The target is a DUF1828 domain-containing protein: MAIKLITPQMKDLALEYLLSSNSLEIDINNRELSQYCGCLPFQVGLILEEFEKIELLTIESTNDGMTVTISAKAYDMHTHGGFTAQEELLKANINKLGYELDVLSKELEPKHLEKVEKISSIAMAVLSALTLFKS

The starting minibinder is: SRLEEIVRRARAYVGRIDRALQGAIRNGWMTQRTLDAVVRHLTAIVDDLEDPGPETDARLAAAEADFDEAMVDLYAFRLAQQ

Predicted complex (target, then binder):
Amino acid sequence: MAIKLITPQMKDLALEYLLSSNSLEIDINNRELSQYCGCLPFQVGLILEEFEKIELLTIESTNDGMTVTISAKAYDMHTHGGFTAQEELLKANINKLGYELDVLSKELEPKHLEKVEKISSIAMAVLSALTLFKS
Amino acid sequence: SRLEEIVRRARAYVGRIDRALQGAIRNGWMTQRTLDAVVRHLTAIVDDLEDPGPETDARLAAAEADFDEAMVDLYAFRLAQQ
Repeated sequence: MAIKLITPQMKDLALEYLLSSNSLEIDINNRELSQYCGCLPFQVGLILEEFEKIELLTIESTNDGMTVTISAKAYDMHTHGGFTAQEELLKANINKLGYELDVLSKELEPKHLEKVEKISSIAMAVLSALTLFKS
Repeated sequence: SRLEEIVRRARAYVGRIDRALQGAIRNGWMTQRTLDAVVRHLTAIVDDLEDPGPETDARLAAAEADFDEAMVDLYAFRLAQQ
């Protein structure tokens, strides 16, 4: 069975849902949230766990479900365009750097060209690792 | 000189990579340890471009080893986030 990837769009929808209540403490129903995000219920659990790990919220589990407390970082993430915008900004910055280094390298002697090409290769390797689960 | 200008721009680009990847740390996509290794490696390359010699070569080799280890960790870190 193919593993369904958790996407930045799913995370943005989850964030939007959490922030739409106008409350800092929210009782979470995984079924309702999964329907809003267009994802599977177990994926909601993974998304919320990630959100807690990066301190967008804290989770308090109860016998009847869970309550999340929203942090200021969640509002900051949303204000900066969410997970989709952060990924697009990262891609754009790294790609622009690669292009600019390529332009500069055209004026280099062969011994210096190898070093500039290594800079570009490193930047692309990091980008590839960071975007491993996005295409 | 032309080389000095290229080195200056390369250092600026390393700074831009550092700032961009701070966003990745904020988003939970990588650790500061990994970013430090990346920046040290890029900086060592630029230093070697500016003033090649045994000392800069040694720093570059050490930075490359640290970077290779950090990239293994980054790949594993990202896989755990699926």

Every structure and every change in binding here is a prediction, not a measurement.

Mutating the binder from Q to M at position 82 is predicted to be harmless relative to the starting design, which serves as the reference until a design improves on it. This terminal residue trades packing against target F133 for target L5 and L132, apparently an even exchange. Neutral mutations like this one are not carried forward.

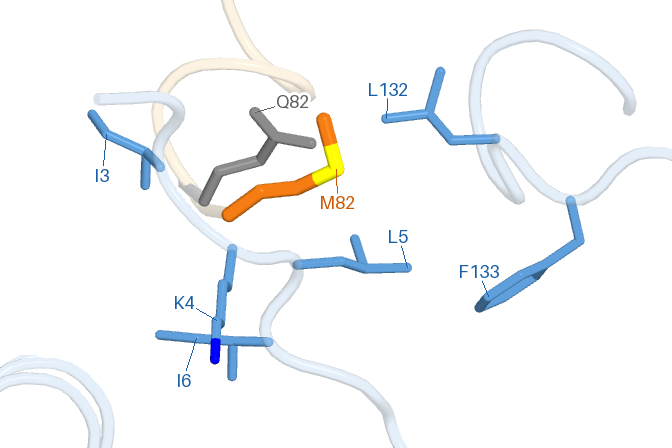
Q to M at position 82 near target L5, L132 and F133, with the old side chain gray, the new one orange and target residues blue. Only one of the repeated predictions is pictured each time, with dashes for its possible hydrogen bonds; the text follows the consensus of the predictions, so the two can differ.

Combining L to V at position 42, L to A at 49, F to I at 67 and R to A at 78 makes predicted binding far weaker. In the reference, these residues touch target H112, K115, I119, I122 and L130. Every replacement is smaller, so lost packing is plausible, but the binder cannot be placed reliably and no single mutation can be blamed.

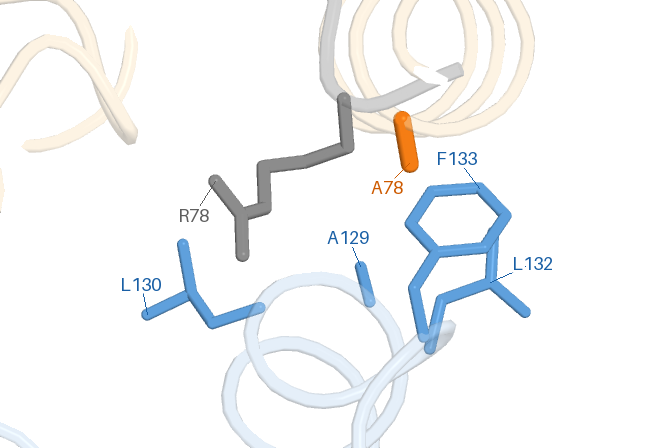
R to A at position 78, overlaid on the reference pose near target A129, L130 and F133.

With Y to F at position 13, L to F at 42, L to K at 49 and R to S at 78, predicted affinity decreases. The original residues span all three helices, with binder Y13 against target L97 and L101 and binder R78 hydrogen-bonded to the backbone of target L130. The new complex is too uncertain to show which contacts survive.

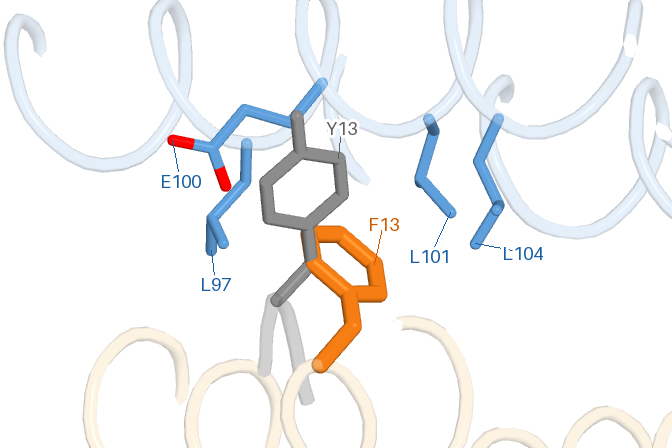
Y to F at position 13 beside target L97, E100, L101 and L104.

R to K at position 2 leaves predicted affinity about the same. Lysine gives up arginine's packing against target E107 but preserves the salt bridge, so either positive side chain seems adequate at the start of helix 1.

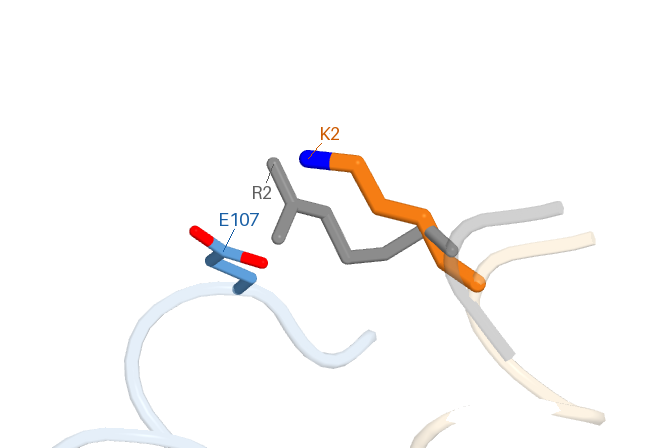
R to K at position 2 beside target E107.

D to N at position 48, in helix 2, is computed to be neutral. Aspartate forms a salt bridge with target K115, and the uncharged asparagine still hydrogen-bonds to it, suggesting that a polar partner is enough.

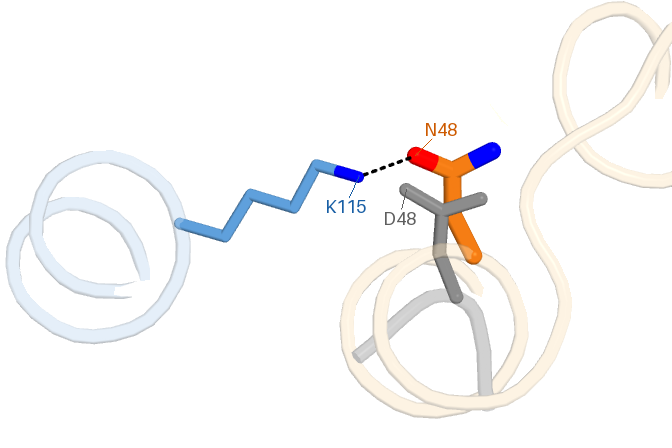
D to N at position 48 beside target K115.

A design with Y to F at position 13, N to K at 27, R to A at 78 and Q to F at 82 is predicted to be very harmful. The replaced residues contact target L97, L101, Q86, L130 and F133. Alanine cannot supply arginine's side-chain hydrogen bond, but with four mutations and no trustworthy pose, that is only one candidate cause.

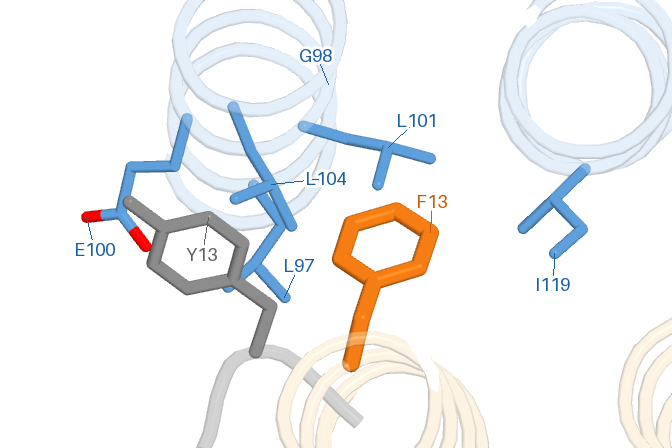
Y to F at position 13 among target L97, L101, L104 and I119.

Y to F at position 13, L to R at 49, E to L at 64 and L to H at 79 together lower predicted affinity sharply. Binder L49 originally rests against target H112 and K115, while binder E64 pairs with target K118. A more positive surface might repel those lysines, although the model settles on no dependable arrangement.

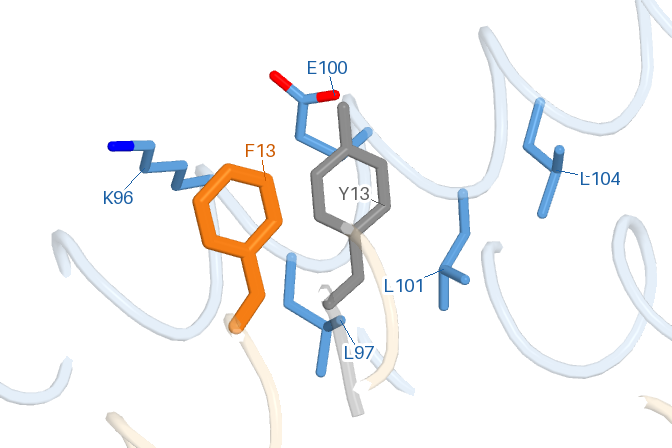
Y to F at position 13 near target K96, L97, E100 and L101.

G to M at position 28 is computed to be strongly unfavorable. This loop glycine only grazes target I54, and the mutant's placement is uncertain, so contacts do not explain the loss. Glycine adopts backbone angles that other residues resist, and the turn after helix 1 may need that freedom.

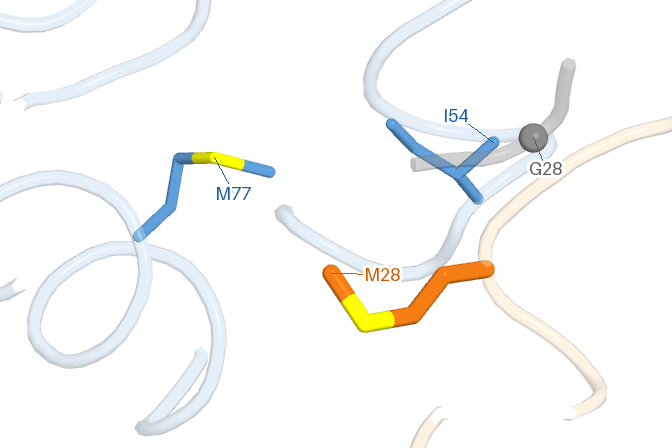
G to M at position 28, overlaid on the reference pose near target I54 and M77.

L to Y at position 79 is predicted to be harmless. Both side chains lie against target F133 from the end of helix 3, which evidently has room for a ring. Binder L21 also picks up target L90, with no clear benefit.

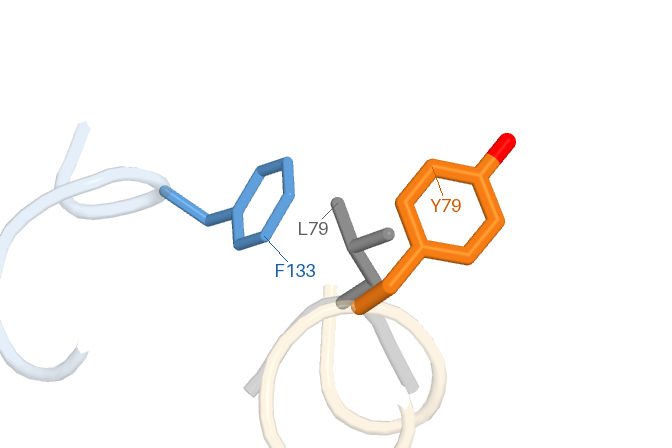
L to Y at position 79 beside target F133, with the reference overlaid on the new pose.

E to K at position 64 hardly changes predicted binding. The salt bridge from helix 3 to target K118 disappears, and lysine finds no stable partner. Tolerating a charge reversal suggests that this bridge contributes little, as is common where water competes for the charges.

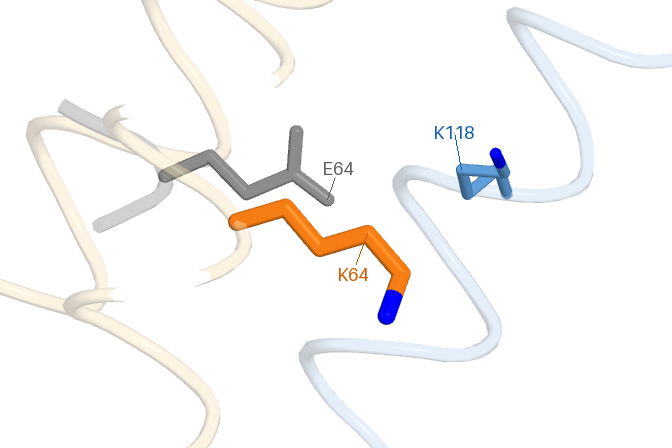
E to K at position 64 near target K118.

E to Q at position 64 is also computed to be neutral. A hydrogen bond to target K118 replaces the salt bridge, again implying that the negative charge is dispensable.

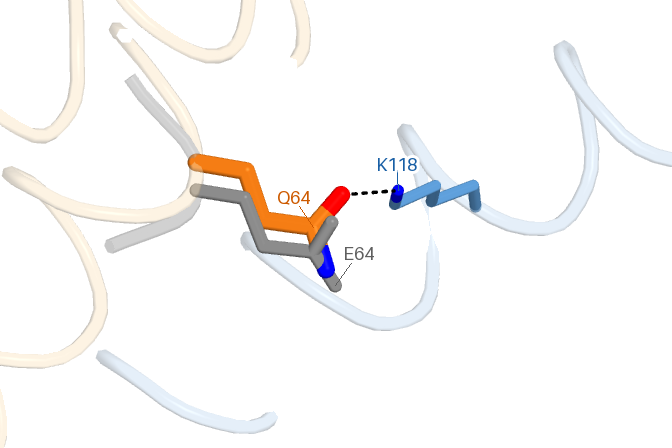
E to Q at position 64 near target K118.

With R to S at position 9, Y to R at 13, A to I at 20 and A to E at 58, predicted affinity increases. This design becomes the reference, carrying all four mutations forward.

The binder shifts on the target. Where Y13 lay against target L97 and L101, R13 forms salt bridges with target E100 and E107 and runs along V103 and L104. Position 9 exchanges packing on target L104 for a hydrogen bond to E107. Binder A20 only brushed target L90 and N93, whereas I20 sits against K96 and L97. Position 58 makes no lasting contact either way.

Elsewhere, binder R16 and I17 gain packing around target E100, while binder I6 loses target L108 and binder L21 and V38 lose target V126. A better fit for helix 1 probably outweighs those losses, though this design isolates no single mutation.

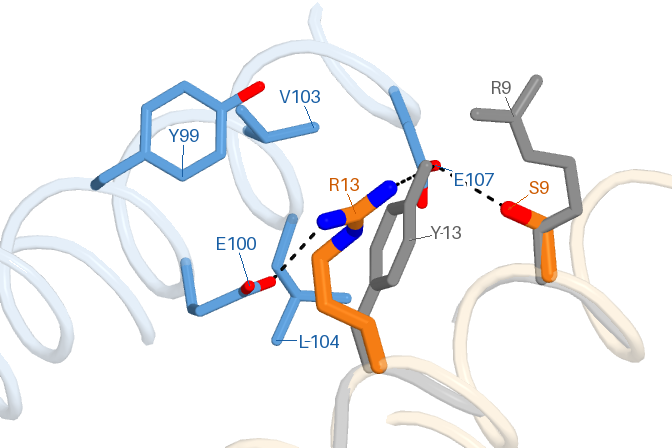
Y to R at position 13 and R to S at 9 near target E100, V103, L104 and E107, with the earlier binder overlaid on the new pose.

W to D at position 29 is predicted to be helpful, and this design becomes the reference. The loop tryptophan touches target L89 and L90, while aspartate keeps only L90, so the contacts do not account for the gain. A small polar residue may simply suit this turn better than a bulky ring.

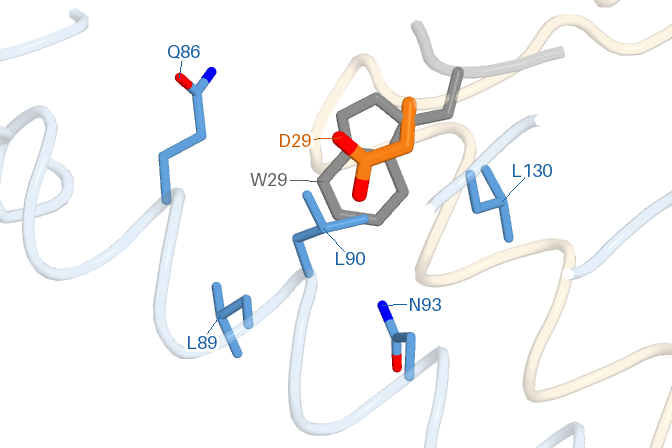
W to D at position 29 near target Q86, L89 and L90.

Combining M to I at position 30, M to E at 71, L to F at 74 and R to L at 78 makes predicted binding much weaker. Position 30 lets go of target L130, and position 71, formerly against target A125 and V126, now scarcely reaches A125. Binder F74 retains target A129, but binder L78 cannot reproduce arginine's hydrogen bonds to the target backbone at A129 and L130. Binder N27 also loses its hydrogen bond to target Q86. Charge beside a nonpolar patch and missing hydrogen bonds may both contribute.

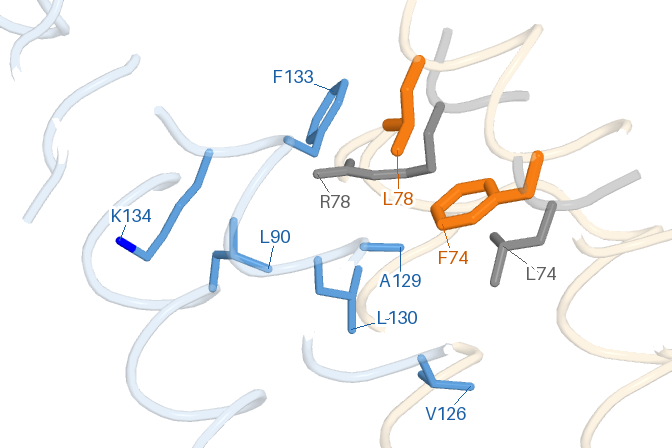
R to L at position 78 and L to F at 74 near target A129, L130 and F133.

I to W at position 20 is computed to be highly unfavorable. Isoleucine fits against target N93, K96 and L97, whereas tryptophan meets K96 and E100. Binder L21 loses target L97 and binder M30 loses target L130, although binder L49 gains target L108. The large ring probably keeps its neighbors from seating closely.

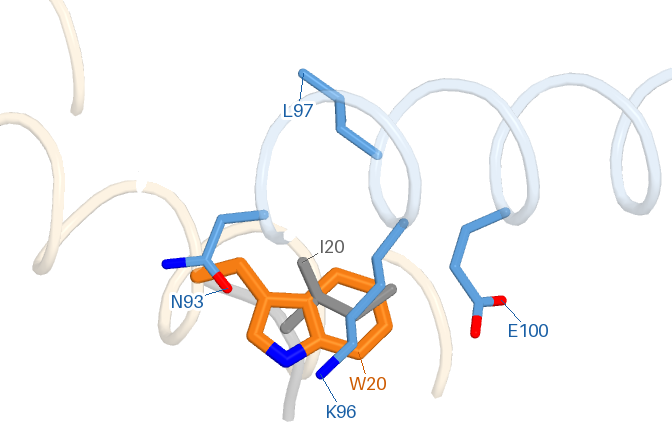
I to W at position 20 among target N93, K96, L97 and E100.

D to E at position 29, L to K at 74, Y to V at 75 and L to Y at 79 together decrease predicted affinity greatly. In the reference, binder D29 touches target L90, binder L74 and Y75 cover target A129, and position 79 has no steady partner. Disrupting that nonpolar cover could be costly, but there is no reliable pose to support the idea.

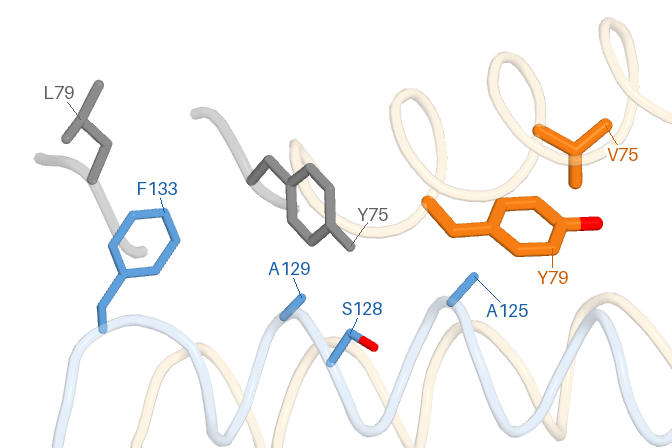
Y to V at position 75 and L to Y at 79, overlaid on the reference pose near target A129 and F133.

E to Q at position 64, now in the current reference, is predicted to be harmless. The salt bridge to target K118 fades to a glancing contact, while binder R78 adds packing against target A129. The bridge seems optional in this pose too.

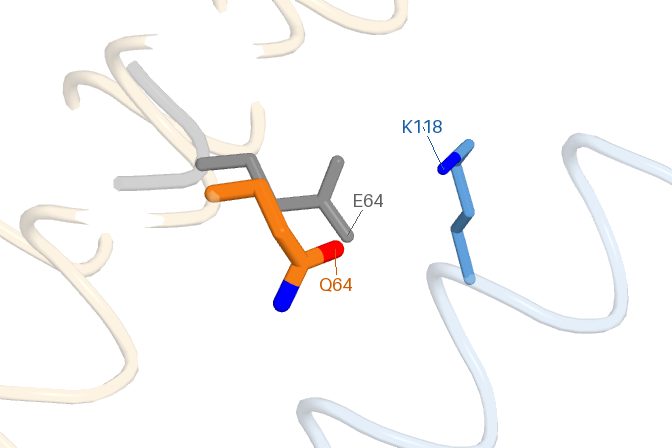
E to Q at position 64 beside target K118.

R to I at position 13 makes predicted binding far weaker. The salt bridges to target E100 and E107 vanish, and isoleucine settles against target L97 and L101, as the starting tyrosine did. The binder shifts, regaining early contacts with target L108 and V126 while losing the hydrogen bond from its S9 to target E107. This single mutation suggests that arginine holds the favored pose, with its charged tip between two glutamates and its long stem against nonpolar residues.

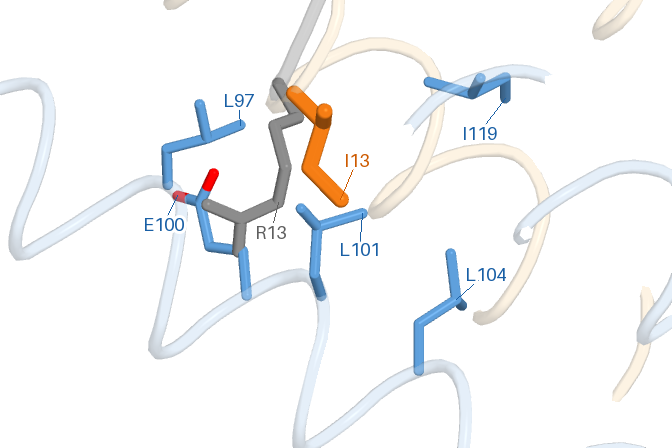
R to I at position 13 near target L97, E100, L101 and L104, with the reference overlaid on the new pose.

M to F at position 30 is computed to be unfavorable. Phenylalanine keeps the loop's contact with target L130 and adds V126, so lost contacts are not the explanation. Flexible methionine may fit here more easily than a rigid ring.

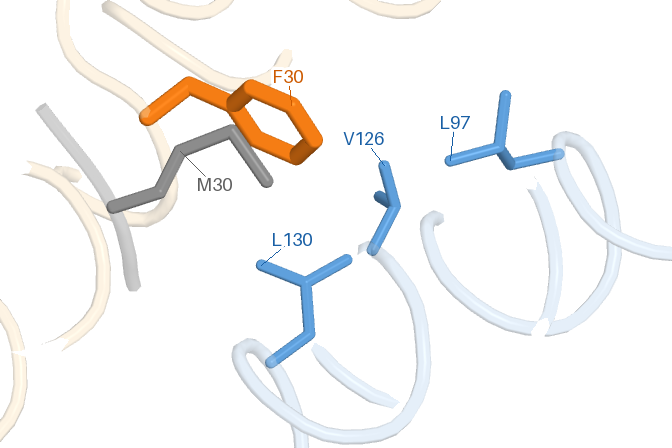
M to F at position 30 near target L97, V126 and L130.

The best design overall carries S9, R13, I20, D29 and E58, and its predicted binding is far stronger than the starting design's, with a confidently modelled interface: SRLEEIVRSARARVGRIDRILQGAIRNGDMTQRTLDAVVRHLTAIVDDLEDPGPETDERLAAAEADFDEAMVDLYAFRLAQQ

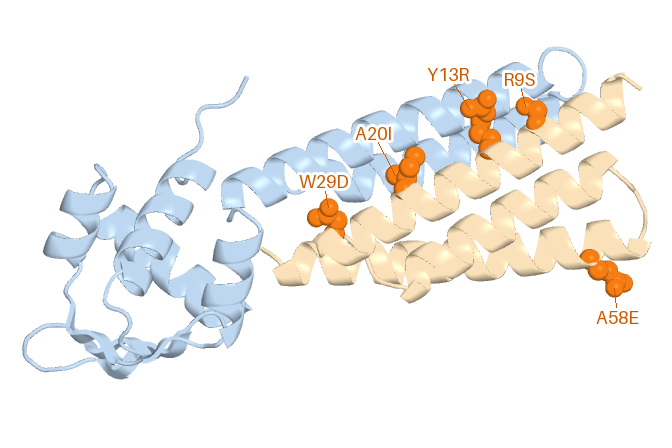
The final complex, with the target pale blue, the binder pale orange and side chains that differ from the start as orange spheres.

Against this target, the predictions favor a first helix with arginine at position 13 to bridge target E100 and E107, and a medium-sized hydrophobic residue at 20 against target K96 and L97. Serine at 9 adds a hydrogen bond, though its separate value is untested. In the following loop, they favor glycine at 28, aspartate over tryptophan at 29 and methionine at 30.

The rest of the modelled interface is largely nonpolar, with binder L42, I45, L49, F67, M71, L74 and Y75 lining the target from H112 to A129, and binder R78 hydrogen-bonding to the target backbone. The case for preserving this face rests on combined mutations. Binder positions 2, 48, 64, 79 and 82 tolerate the single substitutions tried. The clearest things to avoid, according to the predictions, are isoleucine in place of R13, aromatic bulk at 20 or 30, and a large side chain at 28.